# Antibody contacts with the DRBM domain of mouse CDKN2A-interacting protein

The target was the DRBM (double-stranded RNA-binding motif) domain of mouse CDKN2A-interacting protein. The site comprised several strands, parts of the helices and adjoining loops, and the binder was an antibody Fv. All structures and binding effects described here were computed estimates that would need confirmation by experiment.

Target sequence: NHGELLNAAIEALKATLDVFFVPLKELADLPQNKSSQESIVCELRCKSVYLGTGCGKSKENAKAVASREALKLFLK

Starting heavy and light variable domains: VH: QVQLQQPGAELVKPGASVKLSCKASGYTFIVQNMHWVKQRPGRGLEWIGRIFPYYGDIAYNEKFKSKATLQVDKPSSTAYMQLSSLTSEDSAVYYCARLIGHFMRLLDYWGQGTTLTVSS VL: QAVVTQESALTTSPGETVTLTCRSSTGAVTDSNYANWVQEKPDHLFTGLIGGTSNRAPGVPARFSGSLIGDKAALTITGGQTEDEAIYFCALLYNDPWVFGGGTKLTVL

Co-folded model of the target and the binder:
Amino acid sequence: NHGELLNAAIEALKATLDVFFVPLKELADLPQNKSSQESIVCELRCKSVYLGTGCGKSKENAKAVASREALKLFLK
Amino acid sequence: QVQLQQPGAELVKPGASVKLSCKASGYTFIVQNMHWVKQRPGRGLEWIGRIFPYYGDIAYNEKFKSKATLQVDKPSSTAYMQLSSLTSEDSAVYYCARLIGHFMRLLDYWGQGTTLTVSS
Amino acid sequence: QAVVTQESALTTSPGETVTLTCRSSTGAVTDSNYANWVQEKPDHLFTGLIGGTSNRAPGVPARFSGSLIGDKAALTITGGQTEDEAIYFCALLYNDPWVFGGGTKLTVL
């Protein structure tokens, strides 16, 4: 569970994880759909440092993908 | 481990076209904008354009609209820029650079650049 | 057509604080310009440091900070190091074209 591991790492640094969501088409500067099927992008940040980005059909899926990307920063 | 790999050099004749490549690895290619930048000695850096790989949506610097064509190949995580009707003014180093974050909009990783020489 | 202006060269010493600036010909630089700072070292080695005015890339030393000072974007290096000797470009976003400044050569003696 990448989200749980990331939260643990951030808590160990005594910091707060900032979580942002944006529709995928907004990121591409495209007109928004009325459909609820639009993908969501999650951007993770801590203390003004970029950690990772993920895309999925739900906020939960997007955050899970973003968390996996962010965890790569702690593997070295 | 993010890498943007570009060929080091290309030599072409005036009037020809060239297709420059930028192979991305180590991140989710399709949801990050890829940017292209031109560098000539003494002329600084010029932004050429960007492509969002998921949708293939492109924005060009107006100066380069009739010169450059941006493309991606999603399965290979490779971005391309074709330059047409080459002249000596197109001789430069060309970089790809990824932009991260909707709110940060940071050009964090850059390719090593391709040196294009247009020579008769 | 926007022009972005930077100091041509600055000299500092190890341990000193230096501030590089980035001015827009169209008016005050704001957060809507998403100011970027990019470092170029020898053999065309480019590394992004700051974007969106003040946000650092992962792994960028904390001595690098970005801000708006007056009408300009600024990169401040607090306690400069010899390895910070490089050319620093700023870039500003104007609703699609990014425009780069001419670059500041920072010498650390």

Numbering ran sequentially along each chain, without an antibody numbering scheme. Initially, heavy CDR-H2 lay against target Leu24 to Leu30, CDR-H3 reached target Phe20, Val22, Glu43 and Tyr50, and light CDR-L2 ran alongside target Ser48 to Tyr50. Each candidate was built from, and compared with, the best design so far, termed the incumbent.

## Heavy-chain loops over the helix and strands

With histidine in place of heavy Tyr55, predicted affinity fell, and the incumbent was kept. The tyrosine had packed against target Leu24, Lys25, Ala28 and Leu30, whereas the candidate could not be placed reliably. A smaller, more polar ring probably covered this largely aliphatic surface less well.

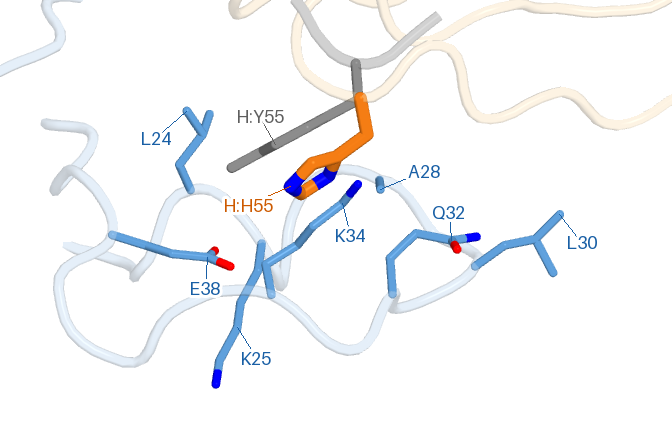
Histidine in place of heavy Tyr55 near target Leu24, Lys25, Ala28 and Leu30, with the old side chain gray, the new one orange and target residues blue. Each close-up shows one of several predicted models, with close polar atoms joined by dashes; the text counts only contacts that most of the models share.

Isoleucine in place of heavy Val31 was predicted to make the antibody bind better, and was carried forward. Valine had touched target Leu24 and Cys55; isoleucine touched only Cys55, while heavy Phe103 gained packing against target Val22. The extra carbon may have subtly reseated the antibody, although the local contacts did not explain the gain.

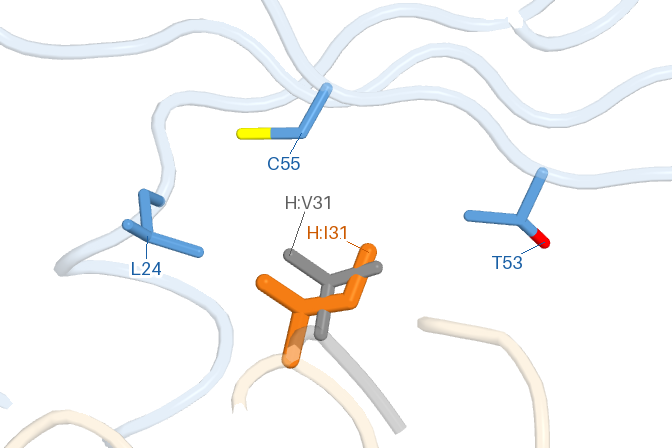
Isoleucine in place of heavy Val31, with target Leu24, Thr53 and Cys55.

The candidate with tyrosine in place of heavy Phe103 ranked far below the incumbent for predicted binding and was dropped. Phenylalanine had lain against target Phe20, Phe21 and Val22, its backbone hydrogen-bonded to target Glu43. No dependable arrangement emerged for the candidate, leaving the effect of the added hydroxyl unexplained.

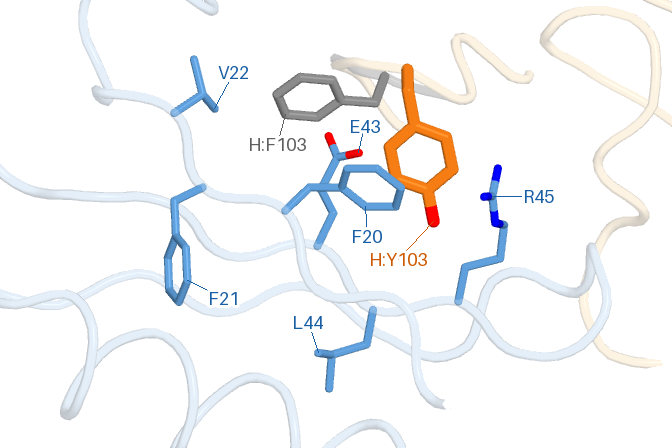
Tyrosine in place of heavy Phe103, laid onto the earlier pose beside target Phe20, Phe21, Val22 and Glu43.

Asparagine in place of heavy Tyr55, together with serine in place of heavy Asp57, appeared to impair modelled binding, and neither was retained. Tyrosine had covered target Leu24, Lys25 and Leu30, but asparagine only grazed target Ala28. Serine lost the aspartate's packing against target Ala28 and Leu30. Reduced coverage was a plausible cause, though it could not be apportioned between the swaps.

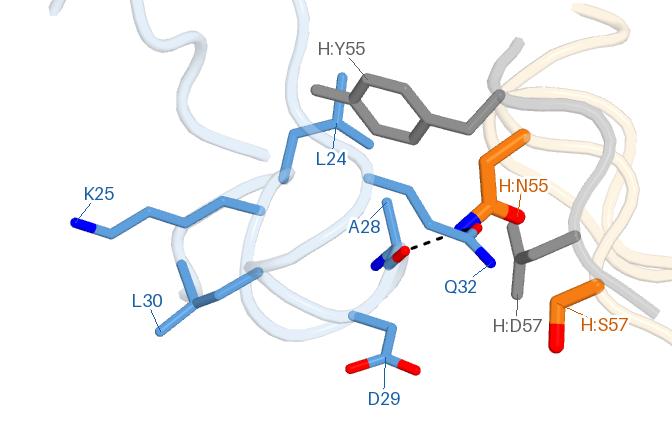
Asparagine and serine in place of heavy Tyr55 and Asp57, near target Leu24, Lys25, Ala28 and Leu30.

Histidine in place of heavy Phe52, combined with valine in place of heavy Phe103, was expected to weaken binding greatly, so the incumbent stood. The first ring had rested on target Leu24, Leu27 and Ala28, and the second on target Phe20 to Val22. The candidate's position was uncertain. Losing both nonpolar rings was presumably costly, but their shares were unresolved.

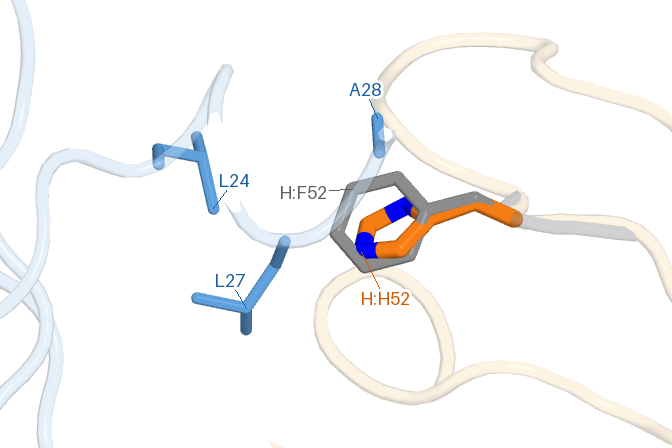
Histidine in place of heavy Phe52, laid onto the earlier pose beside target Leu24, Leu27 and Ala28.

## Light-chain loops and CDR-H1

For valine in place of light Ser54, the model returned essentially unaltered binding, and serine was kept. Both residues merely brushed target Ser48, probably too lightly for their difference in polarity to matter.

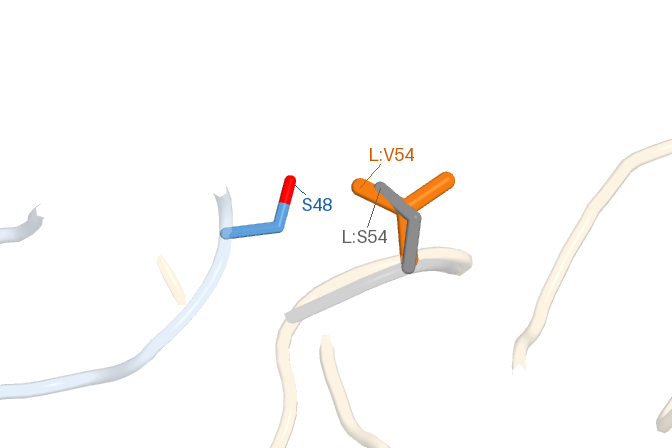
Valine in place of light Ser54, beside target Ser48.

With serines in place of both heavy Asn33 and light Leu93, predicted affinity rose, and this candidate became the incumbent. Asparagine had grazed target Leu27, while the leucine and both serines made no persistent target contact. Smaller side chains might have let neighbouring loops settle, but the contacts supplied no explanation and neither swap could be credited alone.

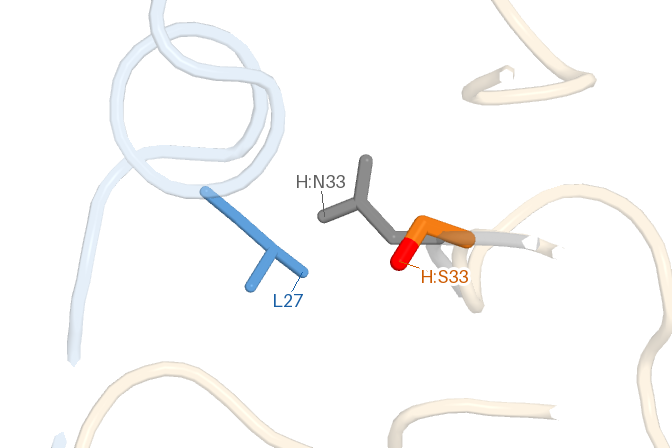
Serine in place of heavy Asn33, near target Leu27.

Glycine in place of light Ser32 was predicted to make the antibody bind much as before, and was not adopted. Neither residue engaged the target consistently. Packing of heavy Phe103 on target Glu43 and of light Arg56 on target Val49 lapsed without evident cost.

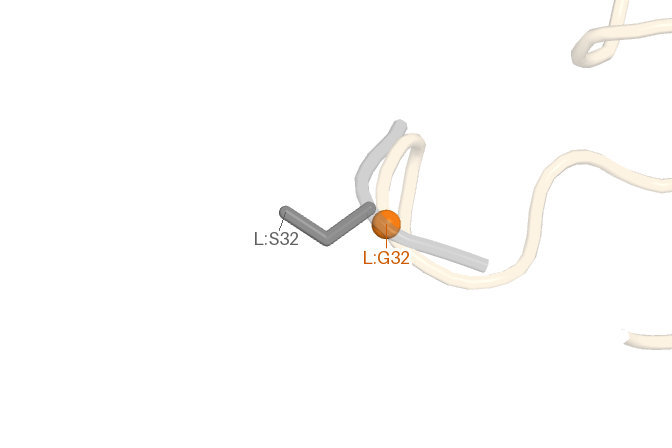
Glycine in place of light Ser32, with no target residue close enough to be drawn.

## Around target Tyr50

Against the incumbent, methionine in place of heavy Ile100 ranked far lower for predicted binding and was discarded. Isoleucine had packed on target Tyr50, and the candidate yielded no trustworthy pose. A compact, branched side chain may have supported that ring better than a long, flexible one.

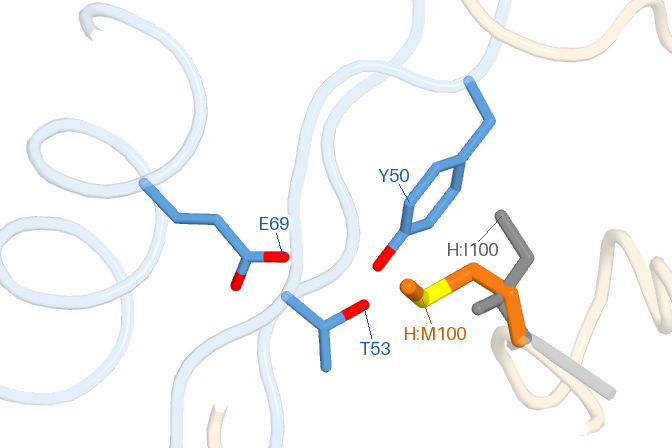
Methionine in place of heavy Ile100, with target Tyr50, Thr53 and Glu69.

Leucine in place of light Pro58 appeared to impair computed binding, and proline stayed. Proline had touched target Tyr50 and Leu73, whereas leucine kept only Leu73. The backbone hydrogen bond between light Arg56 and target Tyr50 also disappeared, as did the hydrogen bond and packing between heavy Phe103 and target Glu43. Proline's rigidity probably helped hold CDR-L2 against the strand.

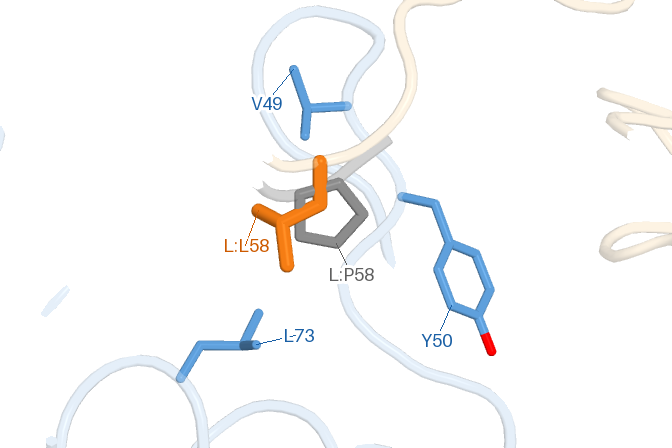
Leucine in place of light Pro58, with target Val49, Tyr50 and Leu73.

## Around target Leu27 and Ala28

Glutamine in place of heavy His102 was expected to weaken binding sharply and was set aside. Histidine had packed against target Val22, Glu26 and Leu27, with a backbone hydrogen bond to target Glu43. The candidate could not be positioned with confidence. Glutamine offered similar polarity, so the flat ring may have been what mattered.

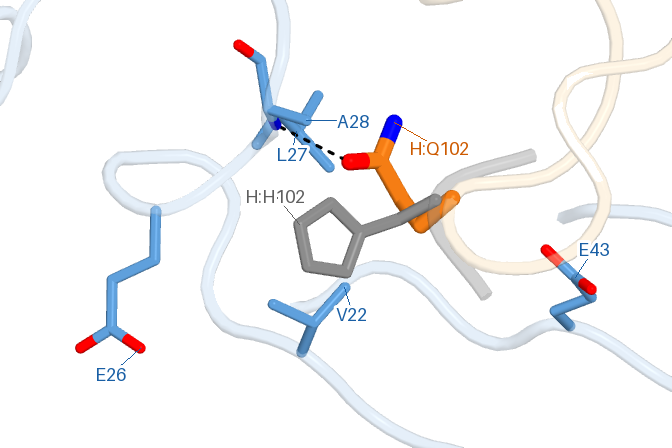
Glutamine in place of heavy His102, with target Val22, Glu26, Leu27 and Glu43.

For methionine in place of heavy Phe52, the model indicated severely impaired binding, and the incumbent remained. Of the ring's partners, target Leu24, Leu27 and Ala28, only Leu27 was retained. Heavy Asp57 shifted from target Leu30 to Ala28, and heavy His102 lost target Glu26. Hydrophobicity without a broad ring was apparently insufficient.

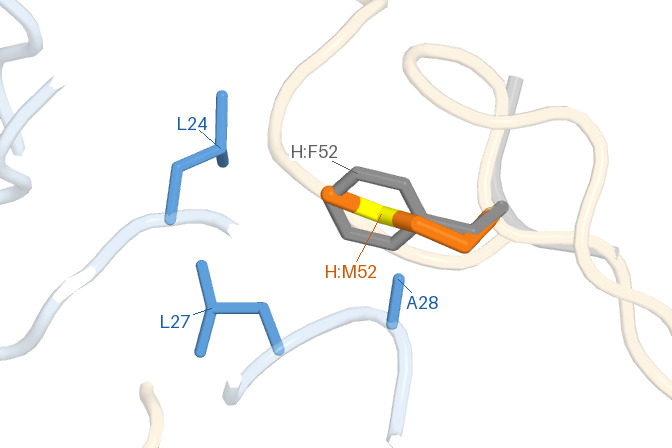
Methionine in place of heavy Phe52, with target Leu24, Leu27 and Ala28.

With threonine in place of heavy Phe52, predicted affinity fell steeply, and phenylalanine was again kept. No reliable pose was obtained. The short, polar side chain presumably could not span target Leu24, Leu27 and Ala28, consistent with a need for a large nonpolar ring.

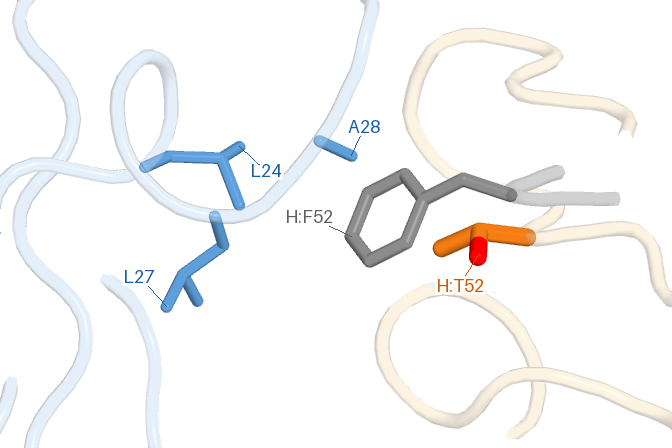
Threonine in place of heavy Phe52, with target Leu24, Leu27 and Ala28.

Asparagine in place of heavy Asp57 was predicted to make the antibody bind better, and gave a new incumbent. Packing on target Leu30 persisted, and a hydrogen bond formed to the backbone of target Ala28. Unlike a carboxylate, the amide could donate to a backbone carbonyl at almost the same size, which plausibly explained the gain.

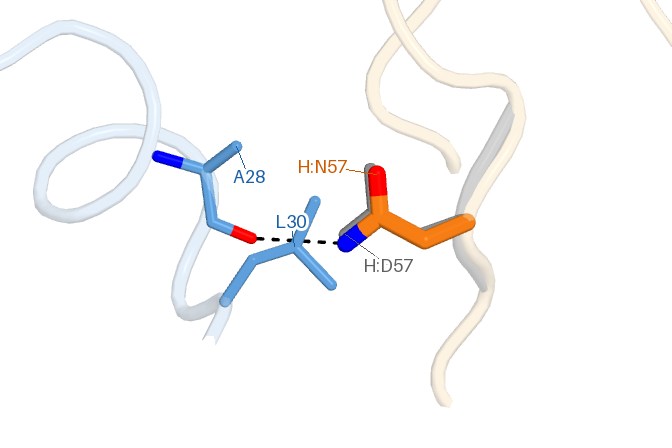
Asparagine in place of heavy Asp57, with target Ala28 and Leu30.

## CDR-L2 and CDR-H3 along the strands

Benchmarked against this incumbent, valine in place of light Ser54 ranked about equally for predicted binding and was not taken up. Contact with target Ser48 remained marginal. Heavy Met104 lost its backbone hydrogen bond to target Glu43, with no clear penalty.

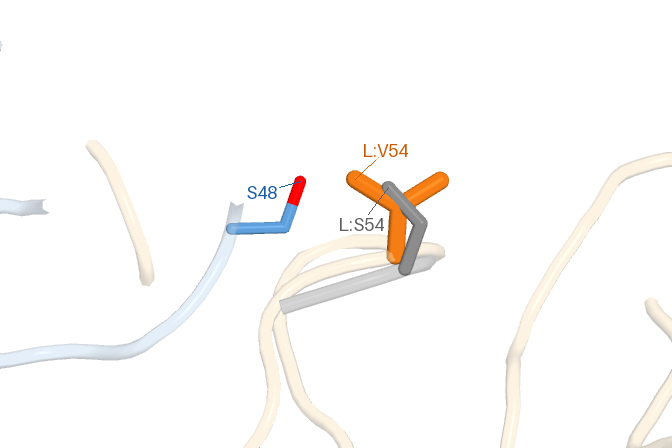
Valine in place of light Ser54, with target Ser48.

Threonine in place of light Ala57 appeared to have little effect on modelled binding, so alanine remained. Alanine had skimmed target Val49, and threonine made no lasting contact, suggesting that this side chain contributed little.

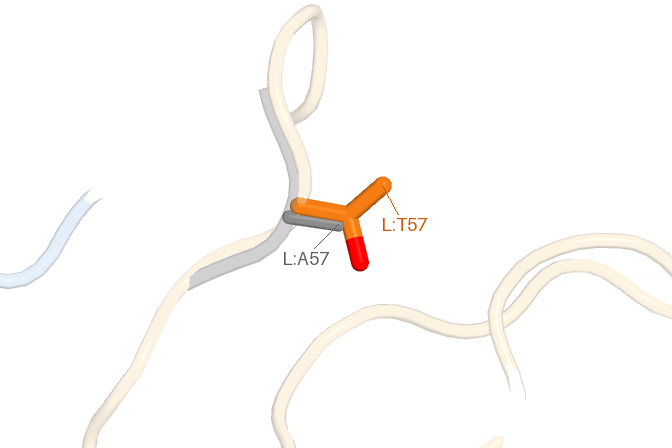
Threonine in place of light Ala57, with no target residue near enough to be drawn.

Tyrosine in place of heavy Phe103 was this time expected to leave binding roughly unchanged, and was not adopted. It kept the packing on target Phe20 and the backbone hydrogen bond to target Glu43, but exchanged packing on target Phe21, Val22 and Glu43 for a hydrogen bond to the Phe21 backbone. Heavy Met104 lost its bond to target Glu43. Gains and losses may have offset each other. Because the same swap had fared far worse before the changes at heavy 33, heavy 57 and light 93, its effect seemed to depend on context.

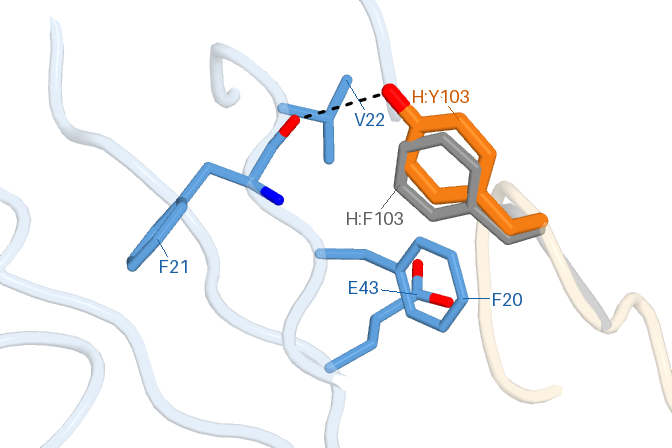
Tyrosine in place of heavy Phe103, with target Phe20, Phe21, Val22 and Glu43.

## The complete interface

The best design carried heavy Ile31, Ser33 and Asn57 with light Ser93. It ranked far above the start for predicted binding, and its interface was modelled with confidence.

Final sequences: VH: QVQLQQPGAELVKPGASVKLSCKASGYTFIIQSMHWVKQRPGRGLEWIGRIFPYYGNIAYNEKFKSKATLQVDKPSSTAYMQLSSLTSEDSAVYYCARLIGHFMRLLDYWGQGTTLTVSS VL: QAVVTQESALTTSPGETVTLTCRSSTGAVTDSNYANWVQEKPDHLFTGLIGGTSNRAPGVPARFSGSLIGDKAALTITGGQTEDEAIYFCALSYNDPWVFGGGTKLTVL

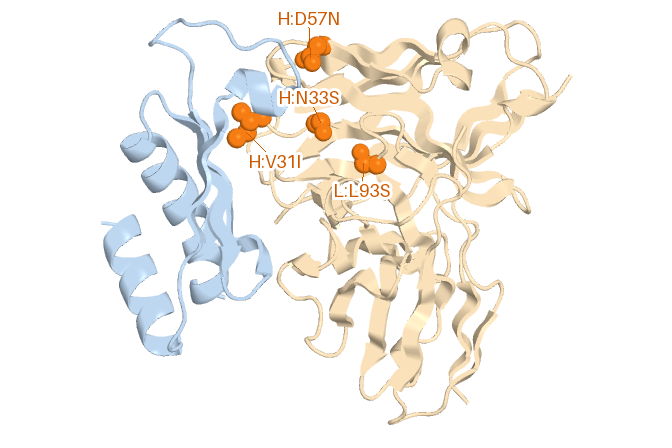
The final complex, with the target pale blue, the antibody pale orange and side chains that differ from the start as orange spheres.

On the target's Leu24 to Leu30 surface, the predictions favored broad rings at heavy Phe52 and Tyr55 and a hydrogen-bond donor at heavy Asn57. They preferred isoleucine at heavy 31, which finally touched both target Leu24 and Cys55. Heavy Arg50 kept a salt bridge to target Asp29, while light Asp96 remained near that same negative charge; neither was varied.

Along the strands, the predictions favored rings at heavy His102 and Phe103, whose backbones bonded to target Glu43. Target Tyr50 was best served by branched heavy Ile100 and rigid light Pro58, beside the backbone pairing of light Arg56. Serines at heavy 33 and light 93 were favored as a pair, and the swaps at light 32, 54 and 57 made little difference. The changes to avoid, on these predictions, were replacing contact rings with smaller or flexible side chains, putting methionine at heavy 100, and removing the proline from CDR-L2.